Fitting an antibody to a bacterial GDP-mannose 4,6-dehydratase

The surface this antibody covers is a patchwork of helix, strand and loop, rich in acidic side chains and dotted with hydrophobic and basic ones. It belongs to a bacterial GDP-mannose 4,6-dehydratase, of which the sequence here may be only one domain. All structures and binding effects below are computed estimates, and none has been tested by experiment.

The target: MTKRALITGITGQDGAYLSQFLLTKGYEVFGAVRRTSSINTGRLSELGVLDEINMVSMELAEITNIQRVVEEVEPDEIYNPR

The starting antibody Fv: VH: QVQLQHSGGGLEQPGGSLRISCAASGFSLSISLMSWVRQAPGKGLQWVSTIAADPSFKHYADSVRGRFTVSRDTSKNMVYLQMNSLRVEDTALYYCVKVNMKGDFWGQGTLVTVSS VL: DIQMTQSPATLSVSPGETVTLSCRASQSVRRGVAWYRHKAGQAPMILVSGGSTRASGAPARFSGSGYGTEFTLTITSLQSEDFAVYYCLQHFYYPRTFGQGTKVEVK

Predicted starting complex, target first:
């Protein structure tokens, strides 16, 4: 089974390192980003992972938007790094 | 500018061994999922093997399990397929593939012929 | 192993037509299906992954659909380069398995 990981805050330091680690384990990695936030992909680019992950829009304050993202991605694991 | 360069193809007899290689450039094998896919003459595509950067993540098609070994050398950006106990049905064009959710990258392939 | 069955085996059509190719999995693979176009003498080209996500560099005329066991690839307004063999691949389970192919040929 190919495992799918959804990472909230993937552009942050912990999220970027987590995405790199999961890629070494054969995961398909998805990054949830807030629709209204400014997206800084610098850490992901520096780690060489930016082209290997898929970014999806999410508004964390709305339960129905979180449910939509989970249904779209169908993650096996969800990560909420600090 | 992803590039995958093949080497090591050729002619072998049944029961023989051959190692084929794929040199990667334009990306790092340290995070990449790499596959071997083959096409026998007049046949469709067949997935052969996949390896991740974690060497414990290796998978094989049933038809090659126990005979083929996929490996990598991250320092040389190389992927290898060691093919032992070759059979006539292993005759095919072998492709090295960089797997990516947004789009795979394929080498041009190397021909392996197994005949007595 | 998951069997992937493509239909039709061969499709004879004219340039500019819209066609739909089918792929059936022997058990659910969720959305884990990719589609490839393979022209003789070239490496296969991925068109769609994850059931419906158009691959980077794939022309907009290609669209995928499906979930579970039934998947389709639709090609609108066929171009000369689209007369080729098409493969579906399930990438949810290991071993990964291709369908047997659909040949799209000029009428």
């Amino acid at each position: 089974m190919t495992k799918r990981a959804l990472i909230t805050g993937i552009t942050g330091q912990d999220g970027a390192y987590l995405s790199q680690f999961l890629l070494t384990k054969g995961y398909e990695v998805f990054g949830a980003v807030r629709r209204t936030s400014s997206i800084n992909t610098g850490r992901l680019s520096e780690l060489g992972v930016l082209d290997e992950i898929n970014m999806v829009s999410m508004e964390l304050a709305e339960i129905t938007n979180i449910q939509r993202v989970v249904e779209e991605v169908e993650p096996d694991e969800i990560y909420n790094p600090r | 500018q992803v590039q995958l360069q093949h080497s090591g193809g050729g002619l072998e007899q049944p029961g023989g061994s051959l190692r084929i290689s794929c040199a990667a450039s334009g990306f790092s094998l340290s995070i990449s999922l790499m596959s071997w896919v083959r096409q026998a003459p007049g046949k469709g595509l067949q997935w052969v093997s996949t390896i991740a950067a974690d060497p414990s993540f290796k998978h094989y098609a049933d038809s090659v399990r126990g005979r083929f070994t996929v490996s990598r050398d991250t320092s040389k950006n190389m992927v290898y397929l060691q093919m032992n106990s070759l059979r006539v049905e292993d005759t095919a064009l072998y492709y090295c593939v960089k797997v990516n959710m947004k789009g795979d990258f394929w080498g041009q392939g190397t021909l392996v012929t197994v005949s007595s | 192993d998951i069997q992937m069955t493509q239909s039709p085996a061969t499709l004879s059509v004219s340039p500019g037509e819209t066609v739909t190719l089918s792929c059936r999995a022997s058990q659910s693979v969720r959305r884990g299906v990719a589609w490839y176009r393979h022209k003789a003498g070239q490496a296969p080209m991925i068109l769609v992954s994850g059931g419906s996500t158009r691959a980077s560099g794939a022309p907009a005329r290609f669209s995928g659909s499906g979930y579970g066991t039934e998947f389709t690839l639709t090609i609108t307004s066929l171009q000369s380069e689209d007369f080729a063999v098409y493969y579906c691949l399930q990438h949810f389970y290991y071993p990964r398995t291709f369908g047997q192919g659909t040949k799209v040929e000029v009428k």

H: marks heavy-chain residues, L: marks light-chain residues, and those without a prefix are the target's. Numbering runs sequentially along each chain rather than by an antibody scheme. Each trial is compared with the baseline, the best design up to that point.

What happens with H:A53G, in CDR-H2, where the alanine rests against T24? Predicted binding is improved, and the swap enters the baseline. Glycine only grazes T24, and H:K102 loses its hydrogen bond to the L50 backbone. The contacts do not explain the gain, though removing a methyl group may ease a tight fit against the helix.

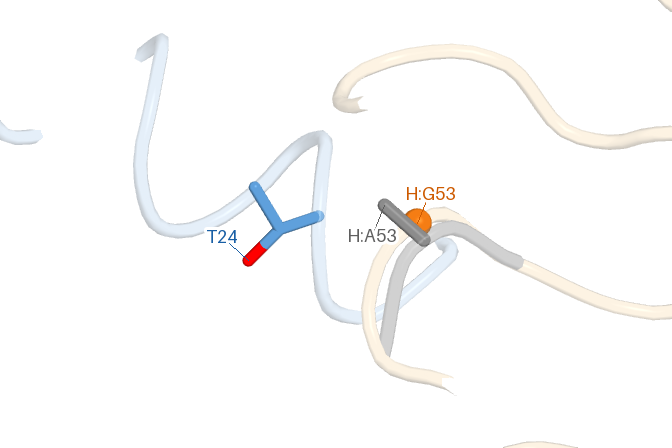
H:A53G beside T24, with the old side chain in gray, the new one in orange and target residues in blue. In every panel, a dashed line is a polar contact in that particular model; the description keeps to bonds found in a majority of the models.

In CDR-H3, methionine lies across E28, F30, I53 and N54, so how does H:M101P fare? Computed binding goes down. Proline keeps only N54, and although L:F92 adds a hydrogen bond to T2, L:R31 stops packing against E74. A short, rigid ring probably cannot span the patch that methionine covers.

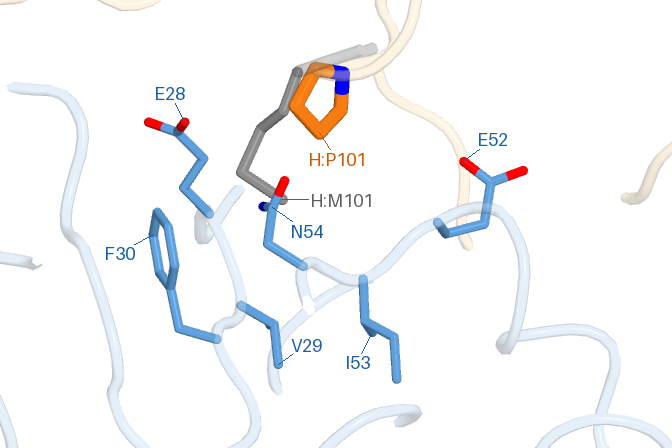
H:M101P with E28, F30, I53 and N54.

What does H:G53D do, putting an acid where glycine skims T24? The result is a large predicted loss. The model can no longer place the antibody with confidence, so there are no contacts to read. Crowding, or a charge buried against the helix, could be responsible.

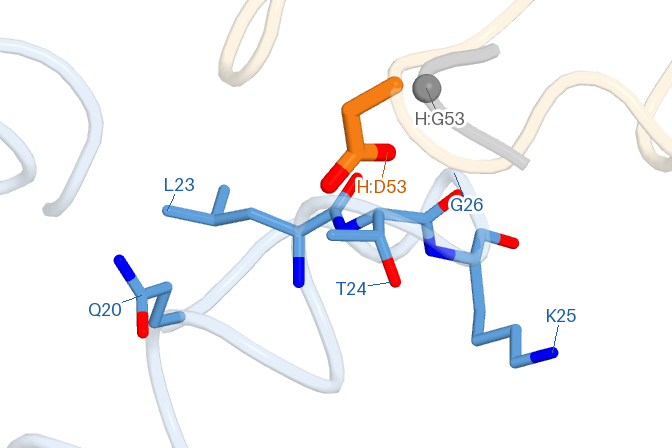
H:G53D, overlaid on the baseline pose, near L23, T24 and K25.

How about H:M101Y/L:Y93S, changing the methionine on the E28 and F30 patch and a CDR-L3 tyrosine that leans on M1? The modelled interface deteriorates. The new tyrosine meets F30 and N54 but misses E28 and I53, while serine scarcely reaches M1. Both sites lose packing, and either could account for the drop.

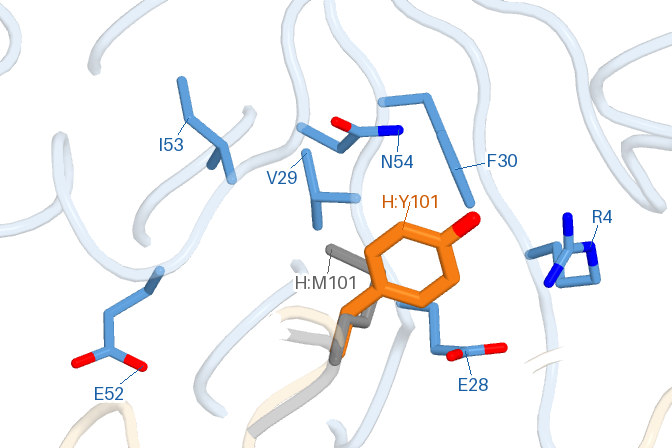
H:M101Y with E28, F30, I53 and N54.

What if the glycine next to T24 takes a positive charge, as in H:G53R? Predicted binding is sharply reduced, and no reliable pose emerges. With both charges disfavored and glycine ahead of alanine, lack of room is the simplest inference.

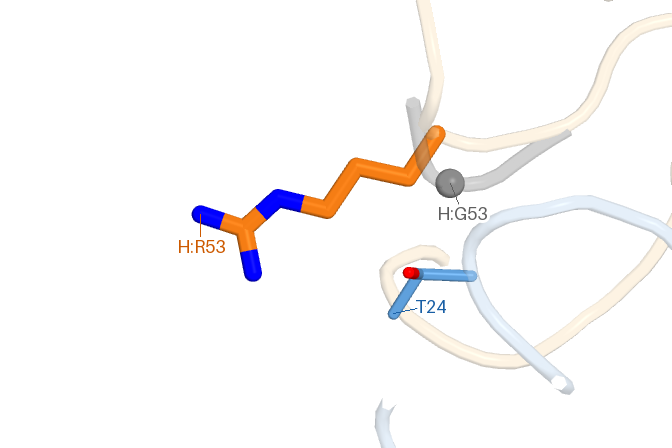
H:G53R beside T24.

In CDR-H1, H:S28 has no lasting contact, while H:N100 in CDR-H3 hydrogen-bonds to E52 and the D51 backbone. What follows from H:S28T/H:N100S? This is a predicted gain, and both swaps are carried forward. Threonine brushes G48, serine keeps only a faint touch on D51 and E52, and H:D54 now packs against T24. Giving up hydrogen bonds is no obvious route to a gain, so the contacts leave the cause open, and neither swap can take the credit alone.

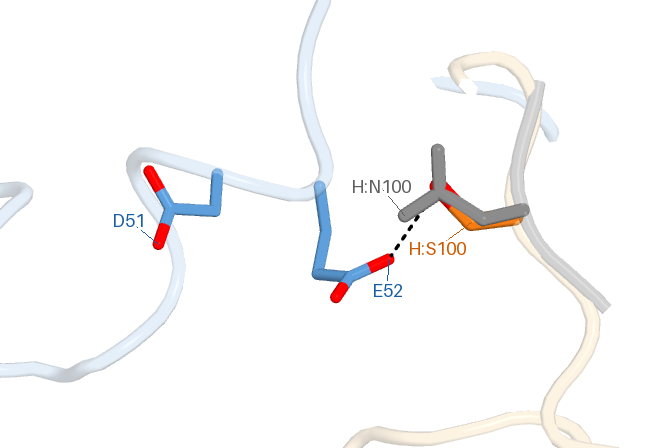
H:N100S near D51 and E52.

Where does H:I31V/L:F92V lead? The CDR-H1 isoleucine currently touches L23, T24 and E52, and the CDR-L3 phenylalanine lies on M1 while its backbone hydrogen-bonds to T2. Computed binding goes up, and the pair joins the baseline. H:V31 sits against L23 and V49, a hydrophobic setting that suits valine. L:V92 gives up M1 but keeps the bonds to T2, which need no aromatic ring. Smaller side chains may let the loops settle more comfortably, though their separate shares are unknown.

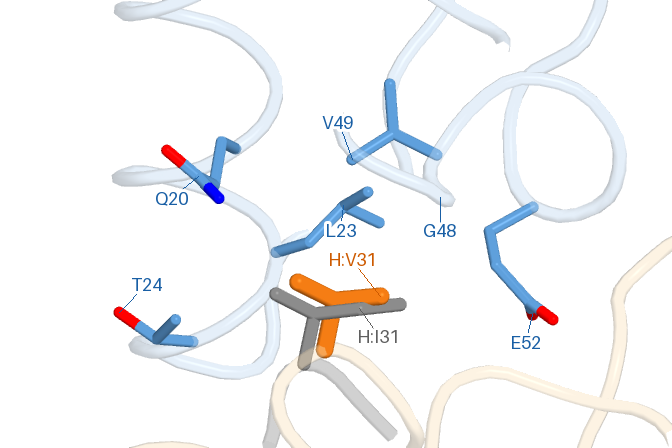
H:I31V among L23, T24, V49 and E52.

Methionine still covers E28, F30, I53 and N54, so what comes of H:M101R? The variant is expected to be a weaker binder. Arginine packs along E52, I53 and N54 and hydrogen-bonds to the I53 backbone, but H:K102 loses its own bond there. Leaving E28 and F30 probably costs more than the new contacts return.

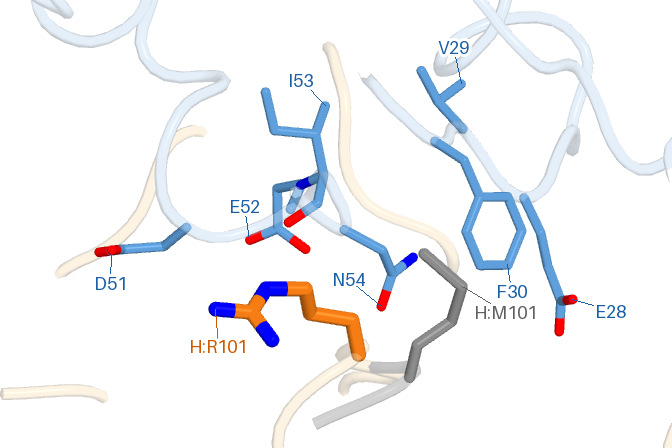
H:M101R with E28, F30, E52, I53 and N54.

What is the effect of H:K98Q/L:R31K? The CDR-H3 lysine forms a salt bridge with E52. The CDR-L1 arginine, near the like-charged R4, packs and forms a salt bridge with E74 and hydrogen-bonds to the backbones of E71 and E72. The modelled interface deteriorates badly. Glutamine holds E52 by a hydrogen bond only, and the new lysine stays near R4 and bonded to E72 but loses E71 and E74. H:T28 gains a bond to the G48 backbone, while H:M101 and H:K102 both let go of I53. The broken salt bridges are the likely cost, and the light-chain swap shows how lysine can keep arginine's charge without matching its spread of hydrogen bonds.

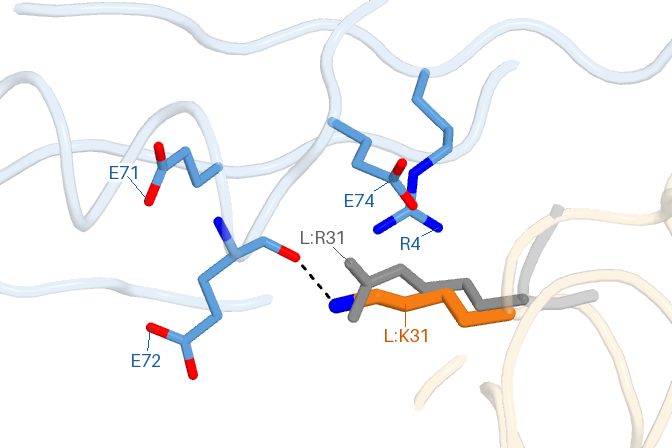
L:R31K with R4, E71, E72 and E74.

How does H:T28A/H:G53D turn out, with threonine now resting on G48 and glycine just meeting T24? Computed binding falls steeply, and the pose becomes uncertain. H:G53D did this by itself earlier, so little can be learned about the alanine.

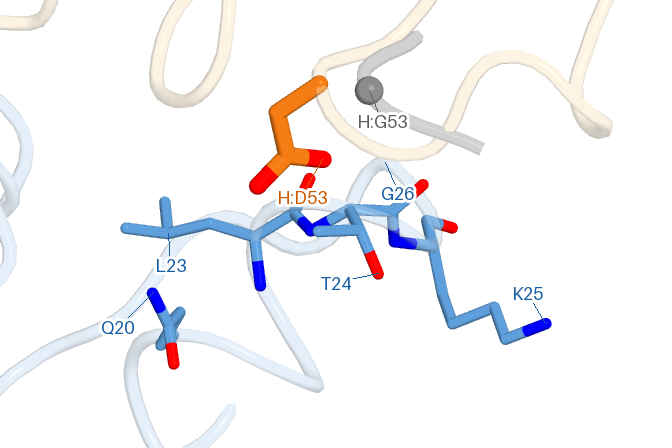
H:G53D, overlaid on the baseline pose, near L23, T24 and K25.

L:R30 in CDR-L1 makes a salt bridge with D76 while sitting close to R4, and L:Y93 lies against M1. What does L:R30L/L:Y93G bring? It brings a large predicted loss. Leucine merely brushes E74, glycine has no stable contact, and L:R31 moves away from R4 and stops packing on E74. Any relief from repulsion by R4 seems outweighed by losing the D76 bridge, the M1 contact or both.

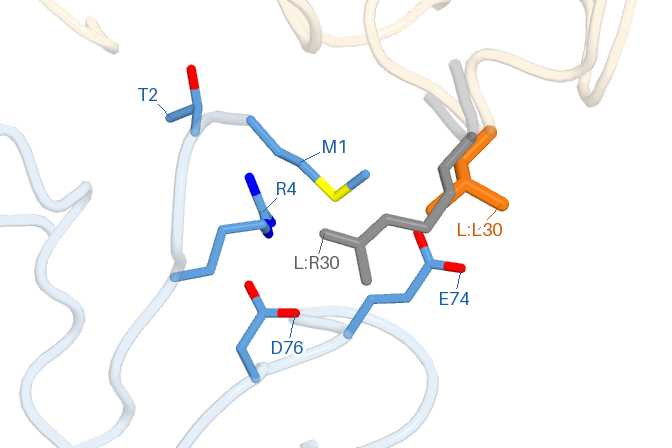
L:R30L near R4, E74 and D76.

H:D54 in CDR-H2 packs against T24 and K25, pairs its charge with K25 and shares a backbone hydrogen bond with T24. What happens under H:D54W/L:Y93H, which also replaces the tyrosine on M1? Predicted binding is greatly reduced, with no trustworthy placement of the antibody. Tryptophan removes the charge facing K25 and adds bulk by the helix, a plausible cause, although the histidine may contribute.

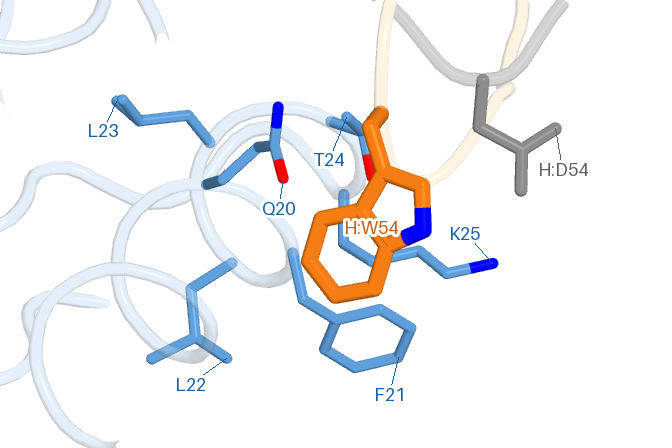
H:D54W, overlaid on the baseline pose, near T24 and K25.

The CDR-H1 serine H:S32 hardly reaches E52, so what does H:S32H achieve? Computed binding goes down. Histidine packs against E52 and hydrogen-bonds to it, H:S100 also bonds to E52, and H:K102 meets D51, while H:T28 leaves G48. That lost contact may matter, but the contacts give no clear explanation, and having more of them evidently guarantees nothing.

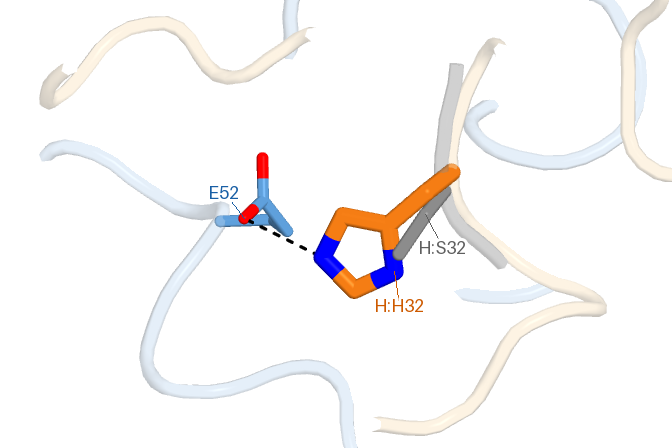
H:S32H beside E52.

And H:S32G/L:Y93L, at that same serine by E52 and the tyrosine on M1? This design is also expected to be a weaker binder. Glycine still grazes E52 and leucine still packs on M1, but the neighbors shift. L:R31 gains packing on E72, L:H91 trades its hydrogen bond to T2 for one to E28, H:T28 leaves G48, and H:V31 leaves L23. These indirect changes may underlie the loss, which cannot be assigned to either swap.

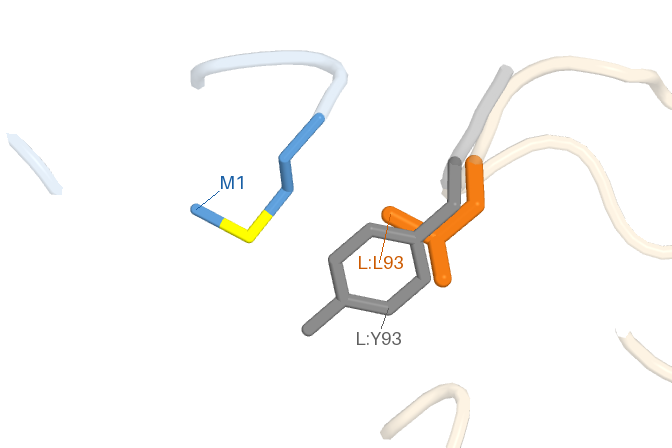
L:Y93L beside M1.

What does H:M101Y do on its own, replacing the methionine across E28, F30, I53 and N54? The modelled interface deteriorates. Much like arginine, tyrosine lies along E52, I53 and N54 and bonds to the I53 backbone, while H:K102 loses that bond. No replacement tried keeps E28 and F30 together, suggesting that methionine's slim, flexible chain fits the patch particularly well.

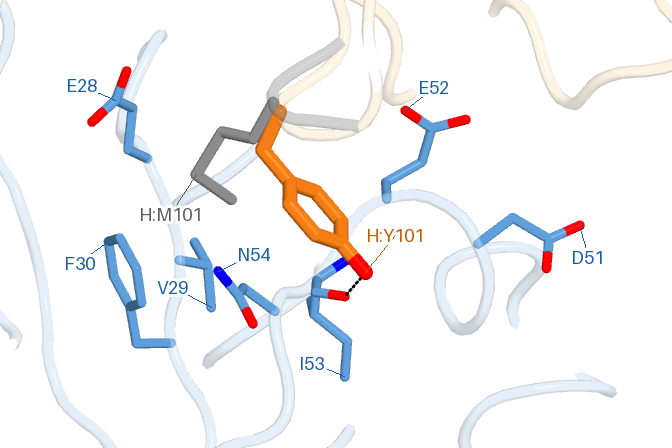
H:M101Y with E28, F30, E52, I53 and N54.

How does H:G53A/L:V92F compare, restoring the starting residues where glycine skims T24 and valine's backbone bonds to T2? Predicted binding is much reduced. Alanine packs on T24 again and phenylalanine regains M1 while keeping the T2 bonds, but H:D54 loses its packing on T24. The methyl group may hold CDR-H2 off the helix, in line with the earlier preference for glycine, though phenylalanine's part is not isolated.

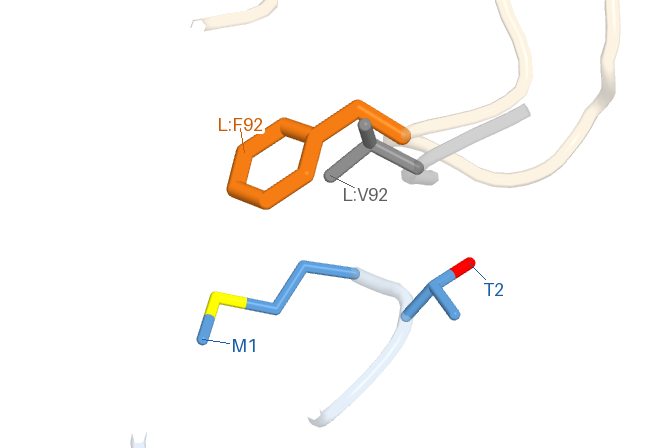
L:V92F with M1 and T2.

What comes of H:D54K/H:K102R, where the aspartate grips T24 and K25 and the CDR-H3 lysine bonds to the I53 backbone? A large predicted loss follows, and the model finds no dependable pose. Lysine facing K25 would turn attraction into repulsion. Like tryptophan, it is also larger than aspartate and lacks its negative charge, but both were tested alongside another swap, so the blame remains an inference.

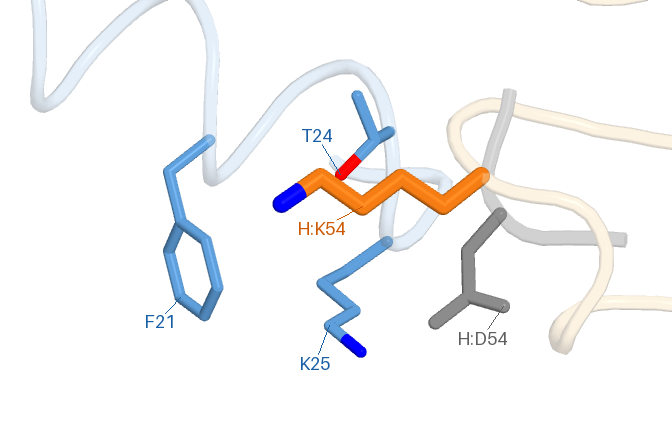
H:D54K, overlaid on the baseline pose, near T24 and K25.

The best design overall carries H:S28T/H:I31V/H:A53G/H:N100S/L:F92V. It has a confidently modelled interface and is expected to be a much stronger binder than the start.

Its sequence: VH: QVQLQHSGGGLEQPGGSLRISCAASGFTLSVSLMSWVRQAPGKGLQWVSTIAGDPSFKHYADSVRGRFTVSRDTSKNMVYLQMNSLRVEDTALYYCVKVSMKGDFWGQGTLVTVSS VL: DIQMTQSPATLSVSPGETVTLSCRASQSVRRGVAWYRHKAGQAPMILVSGGSTRASGAPARFSGSGYGTEFTLTITSLQSEDFAVYYCLQHVYYPRTFGQGTKVEVK

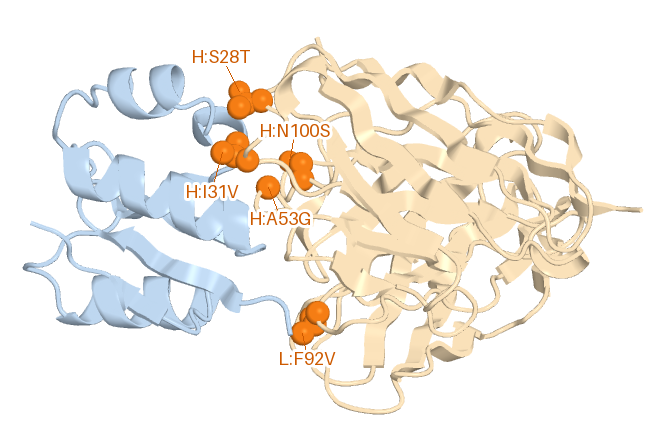
The whole final complex, with the target in pale blue, the antibody in pale orange and side chains that differ from the start as orange spheres.

What, then, does this target want? Along the helix bearing T24, the predictions favor compact residues: glycine at H:53, aspartate at H:54 to pair with K25, and valine at H:31 against L23 and V49. The untested H:F57 covers K25 and G26, and threonine at H:28 rests on G48. In the center they favor a flexible, hydrophobic methionine at H:101 across E28, F30, I53 and N54, with serines at H:32 and H:100 and lysine at H:102 bonding to the I53 backbone.

The acidic residues appear to want positive partners, namely H:K98 for E52, L:R31 for E74 and L:R30 for D76, although that evidence comes from paired swaps. At the target's N-terminus, the favored design binds T2 through L:R96 and the backbones of L:H91 and L:V92, and lays L:Y93 on M1.

The predictions argue against bulk or charge at H:53, against proline, tyrosine or arginine at H:101, and against breaking the salt bridges. They also caution against enlarging a side chain merely to add contacts, since every swap in the best design but H:S28T makes a residue smaller.